# Tuning a nanobody against phosphoribosyl-ATP pyrophosphatase

The starting design is a nanobody that leans mainly on its CDR2 loop to hold a gammaproteobacterial phosphoribosyl-ATP pyrophosphatase, an enzyme of histidine biosynthesis. All structures here are computed, as is every verdict on whether binding improves, declines or stays level; nothing was measured.

Target sequence: MNKEITFLINLEKIINERQKNPVDLSYTAQLFKAGKKRIAQKVGEEGVELAIAGATGSRDEIIDESADLLYHLLVLLADQKISLSDISKRLEGRNKKIKQNV

Starting nanobody: EVQLVESGGGLVQPGGSLRLSCAASGRLSSIKIMGWYRQAPGKGRELVAGIFLALGTSGYADSVKGRFTISRDNAKNTLYLQMNSLRPEDTAVYYCAFSYNPYSMPSGDGADYWGQGTLVTVSS

This is the structural model for those sequences.
Amino acid sequence: MNKEITFLINLEKIINERQKNPVDLSYTAQLFKAGKKRIAQKVGEEGVELAIAGATGSRDEIIDESADLLYHLLVLLADQKISLSDISKRLEGRNKKIKQNV
Amino acid sequence: EVQLVESGGGLVQPGGSLRLSCAASGRLSSIKIMGWYRQAPGKGRELVAGIFLALGTSGYADSVKGRFTISRDNAKNTLYLQMNSLRPEDTAVYYCAFSYNPYSMPSGDGADYWGQGTLVTVSS
């Protein structure tokens, strides 16, 4: 099992903990407190930053903006009571259809 | 690549005030969190206040909330901690710390860059 990919599962757990036990010194807790519109805004912002990095940036910039987008996506999902597993199941289902409907 | 220099510590009476400064230089563009930590004698280093640059918000430890204010001056690359209503238990070495990690401010020594510290002593 890839340790680096497994960390995304652990990161989801950390985010859920910050939602349940908000403290003032947590970015994640403050983001949940700010609410769904602010969370959605951050996902959009990081998406644009990644697009710019992908078009004109370095490898490190692409990795950084990808990490920022993934993090805020997980926050958005947690706010909506959606898990990373739900997303993976949807993608797996689509992949099976693609192979069948060549 | 990031250098942090604290100043403004000293001896102050209970109920007094101090303003700590942290002059920052080097490559600051990737910094996501700016914070103040403190370490009392015989204790671990604890986070006192932080600025989350991505949200433009600040957070405080419960023990200092309402008494301390963190702020910054972007033009001078300087981070401040205004400490009011000081108590003997605020006695500590105060550290300025910056981090690339935008999502949590770790307790202890988890920040990426640290200053040398400035001593604050609150004593009657």

Residues are numbered sequentially along each chain, not by an antibody scheme. In CDR2, Phe52, Ala54 and Leu55 gather around the target's Tyr27, where a loop enters a helix, while Thr57 and the backbone of Ser58 hydrogen-bond to target Gln30. Framework residues Leu47, Tyr60 and Lys65 meet the target's loop at Asp24 and Leu25. From CDR3, Tyr103 rests on target Tyr71.

Each round mutates the best design so far and is compared with it.

## Round 1

How does the Leu55Tyr, Ser58Tyr, Gly59Asp variant fare against the target?

It is predicted to fare worse and cannot be placed reliably. In CDR2, Leu55 lay against target Tyr27, Gln30 and Leu31, and Ser58 bonded to Gln30. The added bulk may crowd this patch, and Asp59, in the adjoining position, could bring a negative charge near target Asp24. The starting design stays.

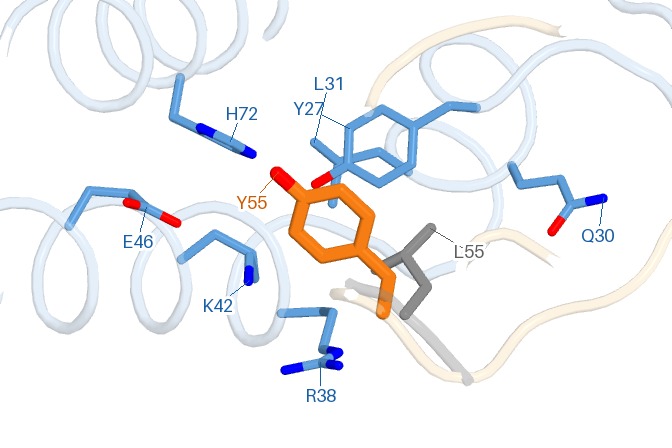
Leu55Tyr, laid onto the earlier pose near target Tyr27, Gln30 and Leu31, with the old side chain gray, the new one orange and target residues blue. These views use one predicted model apiece and draw its polar contacts as dashes; some don't hold up in repeat predictions, and the text doesn't count them.

## Round 2

Do Lys32Ile, Gly50Asp and Ser58Asp disrupt association with the target?

Yes, predicted association suffers, and no dependable pose emerges. Lys32 in CDR1 grazed target Asp68, and Gly50 in CDR2 grazed target Leu25. Removing a positive charge near an acid and adding a negative one beside a leucine both look unfavorable, though neither can be separated from the CDR2 change at 58.

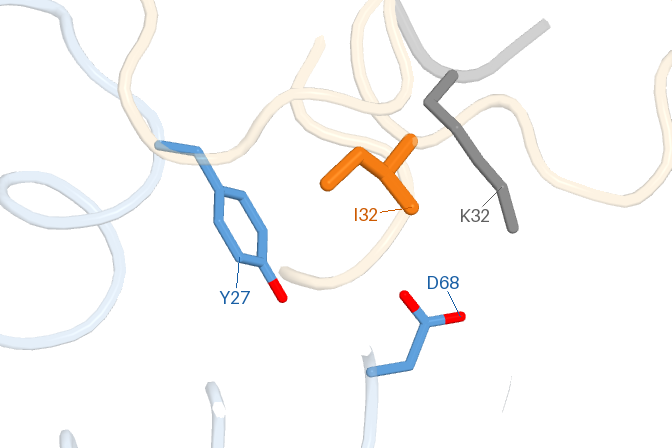
Lys32Ile with target Tyr27 and Asp68.

## Round 3

What do Phe52Leu and Ala54Lys mean for target engagement?

Engagement is predicted to weaken, and the pose becomes uncertain. Phe52 spanned target Leu25, Ser26, Tyr27 and Gln30, a surface that leucine may cover less well. Lysine also puts a long, charged chain where a methyl group met Tyr27.

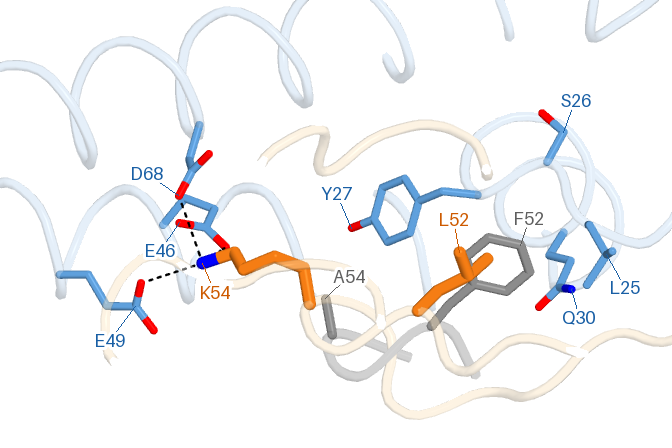
Ala54Lys and Phe52Leu with target Leu25, Ser26, Tyr27 and Gln30.

## Round 4

What happens to affinity when Phe52Lys, Leu55Pro and Tyr103Asp are introduced?

Predicted affinity falls sharply, with no trustworthy pose. Charged groups replace the rings that lay on target Tyr27 and Tyr71, while proline shortens the side chain at 55 and constrains the backbone. Much of the hydrophobic contact probably disappears at once.

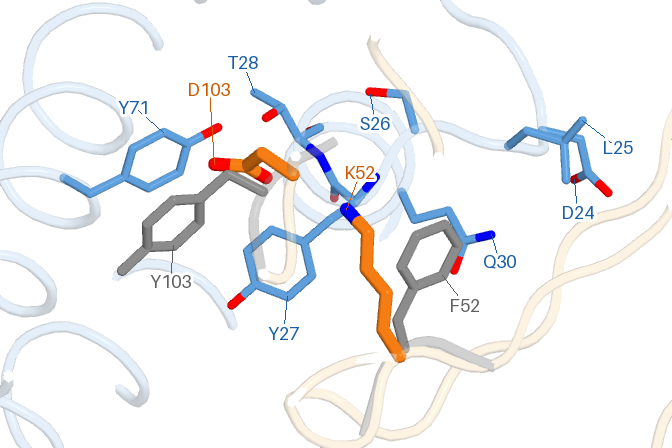
Tyr103Asp and Phe52Lys, laid onto the earlier pose near target Leu25, Tyr27 and Tyr71.

## Round 5

How does the Phe52Ile, Gly59Leu variant compare?

It fares worse in the prediction and finds no convincing placement. Isoleucine keeps position 52 hydrophobic but lacks a flat ring. Gly59 only brushed target Asp24, Leu25 and Gln30, yet slight contact need not mean there is room for leucine.

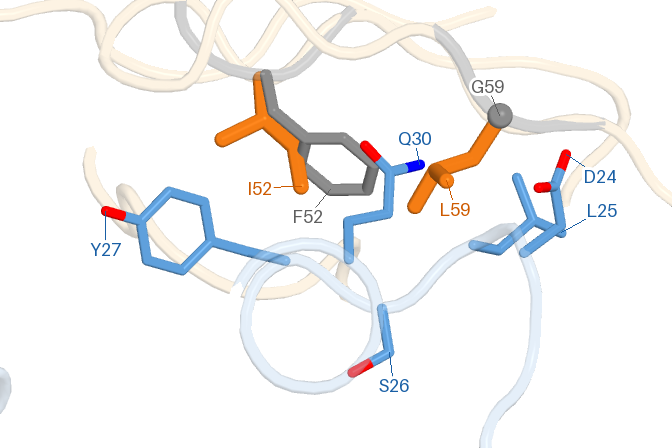
Phe52Ile and Gly59Leu, laid onto the earlier pose beside target Asp24, Leu25, Tyr27 and Gln30.

## Round 6

Do Pro106Glu and Asp109Asn disrupt association?

No, association is predicted to improve. Neither CDR3 position had a lasting target contact, but Glu106 now lies against target Arg18 and forms a salt bridge with it. Asn109 stays out of contact, so the new charge pair is the likelier explanation. Both mutations carry forward.

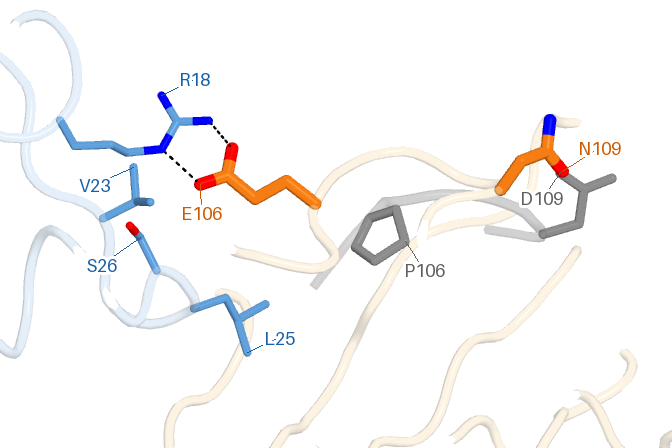
Pro106Glu and Asp109Asn with target Arg18, Leu25 and Ser26.

## Round 7

Predict the consequence of Ser58Tyr, Gly59Met and Ser104Thr for engagement.

Probably much weaker engagement, with no reliable pose. Ser104 in CDR3 had no regular contact to lose. As in round 1, positions 58 and 59 both grow, which may dislodge the backbone that bonds to target Gln30.

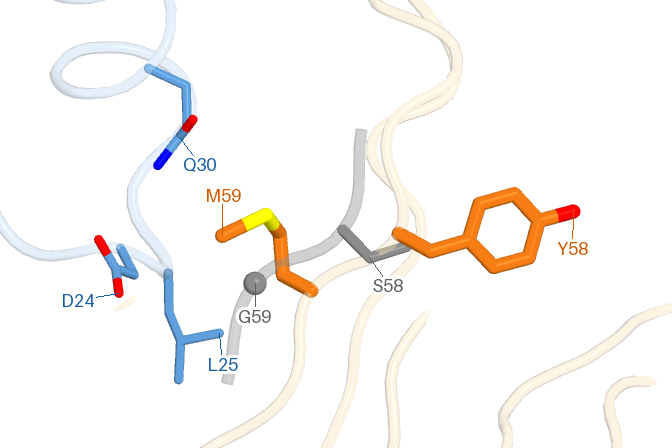
Gly59Met and Ser58Tyr with target Asp24, Leu25 and Gln30.

## Round 8

What happens to affinity with Leu55Met, Pro102Asp and Ser104Arg?

Computed affinity falls. In the best design so far, Leu55 touches target Tyr27, Gln30, Leu31 and Arg38; methionine keeps all but Gln30. In CDR3, Asp102 still meets Tyr27, but offers the ring a charge in place of proline's nonpolar surface. Arg104 finds no partner. Either altered contact could contribute.

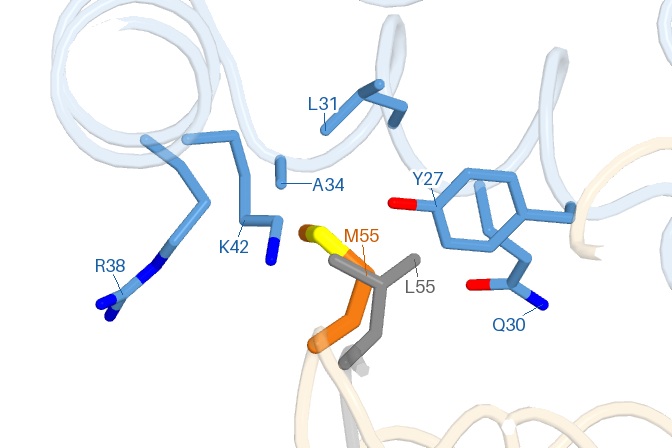
Leu55Met with target Tyr27, Gln30, Leu31 and Arg38.

## Round 9

How does the Leu55Phe, Ser58Tyr, Gly59Ala variant fare?

It is expected to fare worse, and its placement is unresolved. Alanine is a modest addition at 59, but rings again occupy 55 and 58, near target Gln30. Crowding is plausible, although Tyr58 has always come with a change at 59 and cannot be blamed alone.

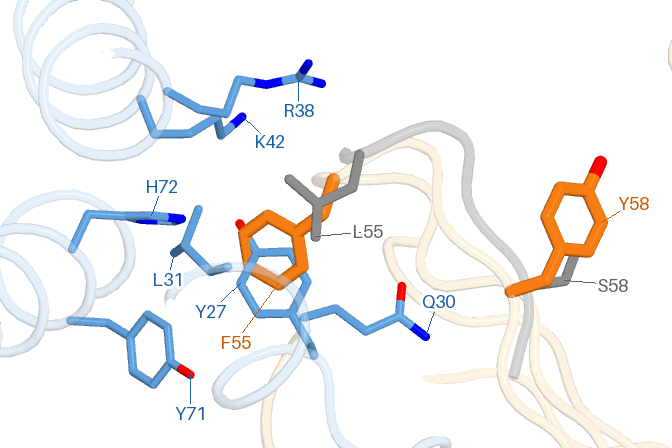
Leu55Phe and Ser58Tyr, laid onto the earlier pose near target Tyr27, Gln30, Leu31 and Arg38.

## Round 10

Do Ser30Arg, Ile33Ala and Ser58Thr disrupt association?

No, the prediction is for better association. In CDR1, Arg30 forms a salt bridge to target Asp64 where serine had no partner, while position 33 remains out of contact. Thr58, close to serine in size, preserves the backbone bond to target Gln30. Target Asp68 loses a salt bridge with Lys32 but gains a hydrogen bond from Tyr103. Arginine plausibly suits this acidic helix, though credit belongs to the set, and all three are kept.

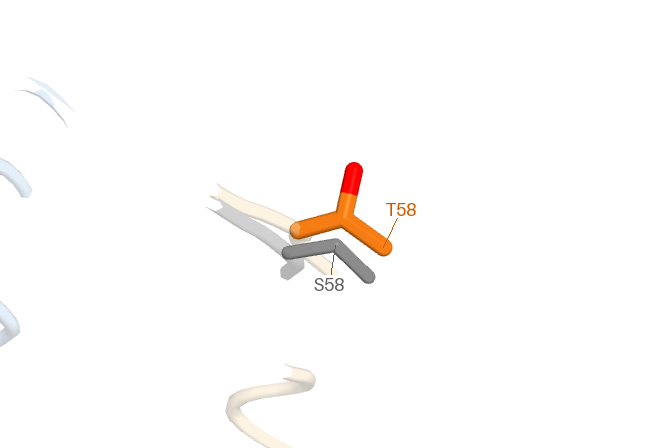
Ser58Thr, with no target residue close enough to be drawn.

## Round 11

Predict the consequence of Ala54Ser, Ser104Val and Ser107Gly for engagement.

Probably stronger engagement. Ala54 was by now only skimming target Arg38 and Lys42; serine settles against Lys42 and hydrogen-bonds to it. Positions 104 and 107 in CDR3 make no persistent contact before or after. Lys32 gains a salt bridge to target Glu46, while Arg30 loses its bridge to Asp64. The new polar contacts may outweigh that loss, and all three mutations stay.

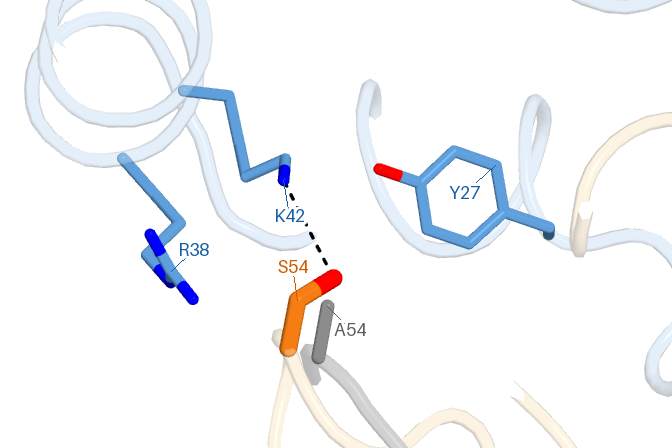
Ala54Ser with target Tyr27, Arg38 and Lys42.

## Round 12

What happens to affinity when Phe52Asn, Pro102Lys and Tyr103Ala are introduced?

Modelled affinity drops steeply. Asn52 retains only target Tyr27, and Ala103 gives up target His72 and the hydrogen bond to Asp68. The Thr58 backbone bond and the Lys32 bridge also go. Lys102 leaves Tyr27 and forms salt bridges with target Glu46 and Asp68, but these apparently cannot make up for the missing rings.

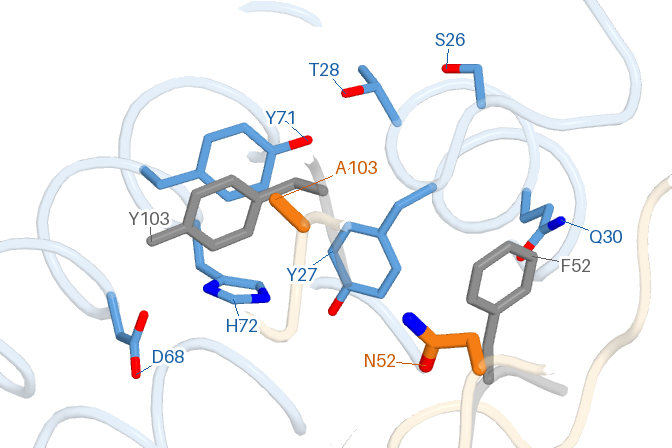
Tyr103Ala and Phe52Asn with target Tyr27, Gln30, Asp68, Tyr71 and His72.

## Round 13

How does the Ser54Ala, Asn101Val, Gly107Asp variant compare with the best design so far?

It is predicted to fare about equally. Ala54 still touches target Lys42 without the hydrogen bond, and Lys32 loses its bridge to Glu46. In CDR3, Val101 gives up a faint contact with target Asp68, and Asp107 makes none. The lost bonds may be worth little, or the other mutations may offset them. The round 11 design stays.

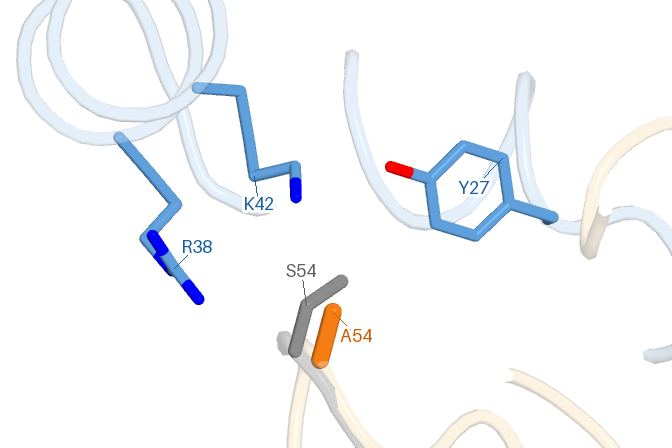
Ser54Ala with target Tyr27, Arg38 and Lys42.

## Round 14

Do Tyr100Asn, Asn101Val and Ala111Gly disrupt association?

No, computed association improves. None of the new CDR3 residues holds a contact with the target, and only Asn101 had even brushed it, at Asp68. Their contacts do not explain the gain; a change in the loop's shape is one possibility. All three carry forward.

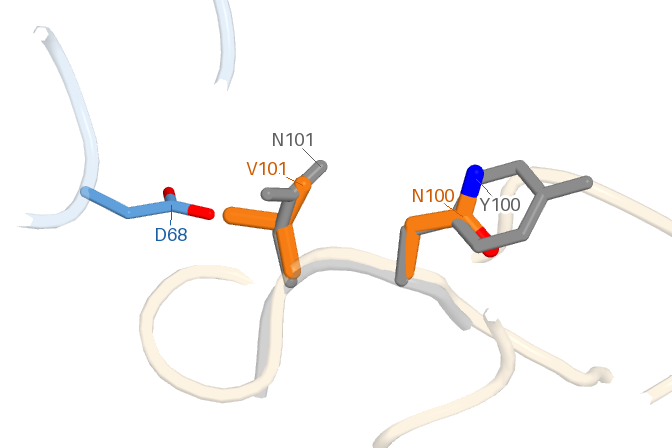
Asn101Val and Tyr100Asn with target Asp68.

## Round 15

What do Phe52Leu and Tyr103Trp mean for engagement?

Probably weaker engagement. Leu52 keeps target Tyr27 and Gln30 but no longer reaches Leu25 or Ser26. Trp103 still lies against target Tyr27, Tyr71 and His72, and touches Asp68 without tyrosine's hydrogen bond. The nanobody also loses contacts with target Arg38, Lys42 and Glu46, suggesting that even conservative swaps here can shift the fit.

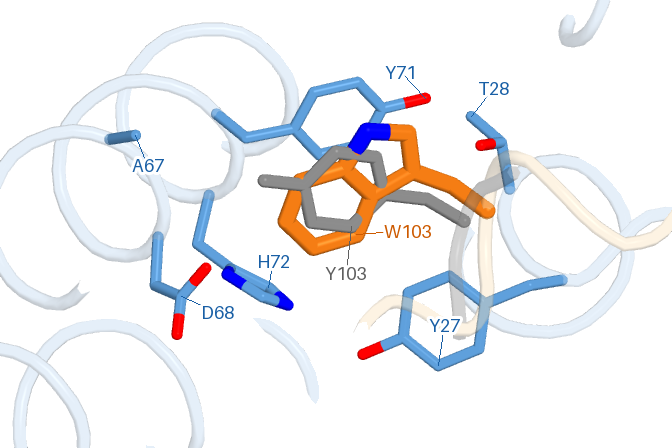
Tyr103Trp with target Tyr27, Asp68, Tyr71 and His72.

## Round 16

What happens to affinity with Arg30Ser, Val101Asn and Glu106Ser?

Predicted affinity falls a long way. In the best design so far, Arg30 again pairs with target Asp64, and Glu106 pairs with Arg18 while hydrogen-bonding to Ser26. The short, neutral serines keep none of these bonds, and Lys32 loses Glu46 too. Position 101 stays out of contact. The result supports the value of the charge pairs without separating their contributions.

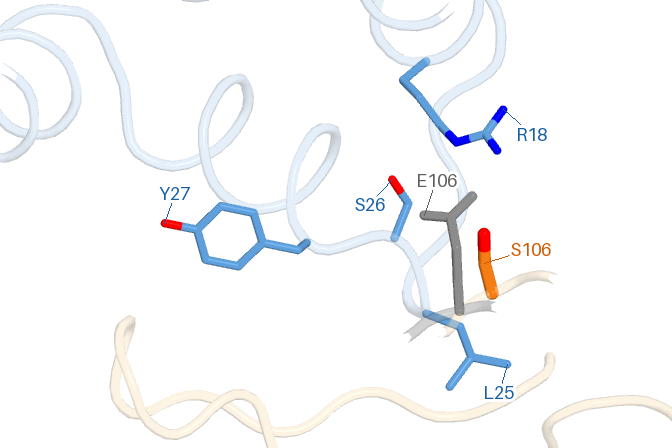
Glu106Ser with target Arg18, Leu25 and Ser26.

## Round 17

How does the Phe52Ser, Pro102Ile, Tyr103Lys variant fare?

It is predicted to fare far worse. Ser52 touches only target Tyr27, and Lys103 scarcely reaches that residue, abandoning Asp68, Tyr71 and His72. Ile102 keeps proline's contact with Tyr27. Thr58 and Glu106 lose their hydrogen bonds, while new links from Arg30 to target Glu61 and from Ser54 to Tyr27 do not rescue the design. Losing both rings is again the likely cause.

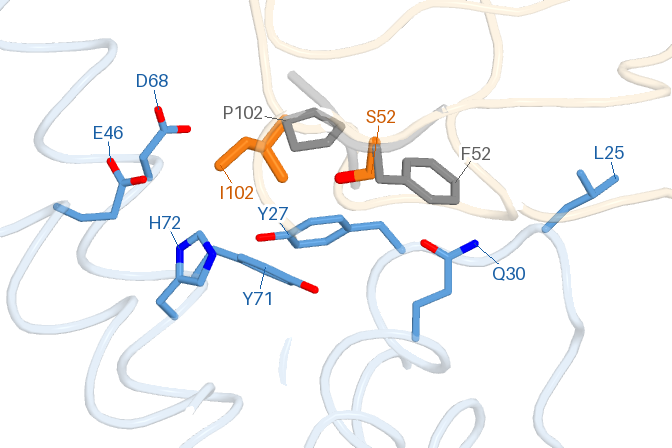
Phe52Ser and Pro102Ile with target Leu25, Tyr27 and Gln30.

## Round 18

Do Phe52Val and Thr57Gln disrupt association?

Yes, severely, according to the prediction. Val52 holds only target Tyr27, and the longer Gln57 merely grazes Gln30, to which threonine hydrogen-bonded. The bonds from Thr58 to Gln30 and from Ser54 to target Lys42 vanish as well. CDR2 appears to loosen as a unit, even with Tyr103 still present.

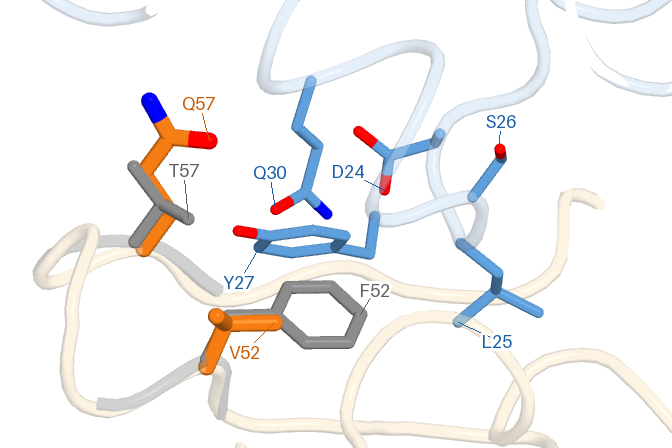
Phe52Val and Thr57Gln with target Leu25, Ser26, Tyr27 and Gln30.

## Round 19

Predict the consequence of Lys32Arg, Gly59His and Tyr103Asn for engagement.

Probably much weaker engagement. Arg32 trades lysine's salt bridges to target Glu46 and Glu49 for Glu65 and Asp68, and Asn103 retains only target Tyr71. His59 fits against target Asp24, Leu25 and Gln30 and bonds to the Asp24 backbone, but Ser54, Thr57 and Thr58 lose their hydrogen bonds. A side chain at 59 can therefore be accommodated, perhaps at its neighbors' expense.

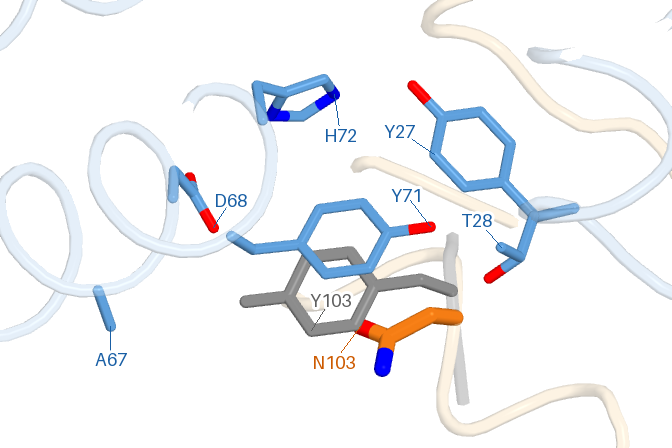
Tyr103Asn with target Tyr27, Asp68, Tyr71 and His72.

## What this target wants

The best design overall comes from round 14. It is predicted to bind far better than the start, and its modelled interface is confident. It carries Ser30Arg, Ile33Ala, Ala54Ser, Ser58Thr, Tyr100Asn, Asn101Val, Ser104Val, Pro106Glu, Ser107Gly, Asp109Asn and Ala111Gly.

Final nanobody: EVQLVESGGGLVQPGGSLRLSCAASGRLSRIKAMGWYRQAPGKGRELVAGIFLSLGTTGYADSVKGRFTISRDNAKNTLYLQMNSLRPEDTAVYYCAFSNVPYVMEGGNGGDYWGQGTLVTVSS

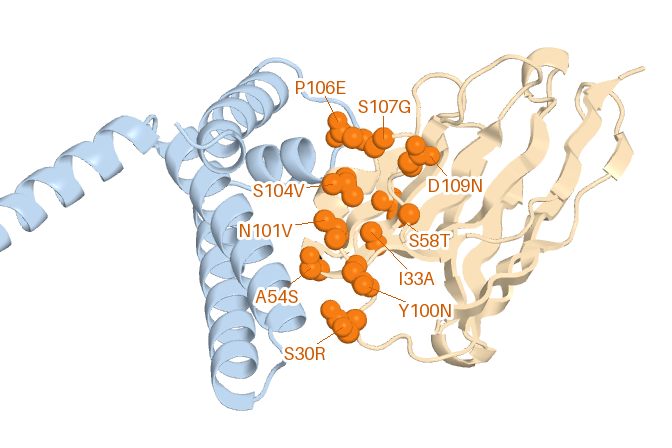
The whole final complex, with the target pale blue, the nanobody pale orange and side chains that differ from the start as orange spheres.

The predictions favor a hydrophobic core around target Tyr27. Phe52 supplies a broad ring, Leu55 and Pro102 add nonpolar surface, and Tyr103 extends the contact to target Tyr71 and His72 while hydrogen-bonding to Asp68. Framework Leu47, Tyr60 and Lys65 hold the target's loop at Asp24 and Leu25.

Around that core, they favor small polar residues and matched charges. Thr57 and the Thr58 backbone bond to target Gln30, and Ser54 bonds to Lys42, although a variant with alanine there fared about equally. Arg30 and Lys32 face the target's acidic Asp64, Glu46 and Glu49, while Glu106 meets its basic Arg18.

The predictions disfavor replacing Phe52, Leu55 or Tyr103, putting a ring or an acid at 58, enlarging Gly59, and stripping the charges from 30 and 106. These changes always came in combination, so their individual costs are uncertain, but no new salt bridge rescued a design that had lost its aromatic contacts.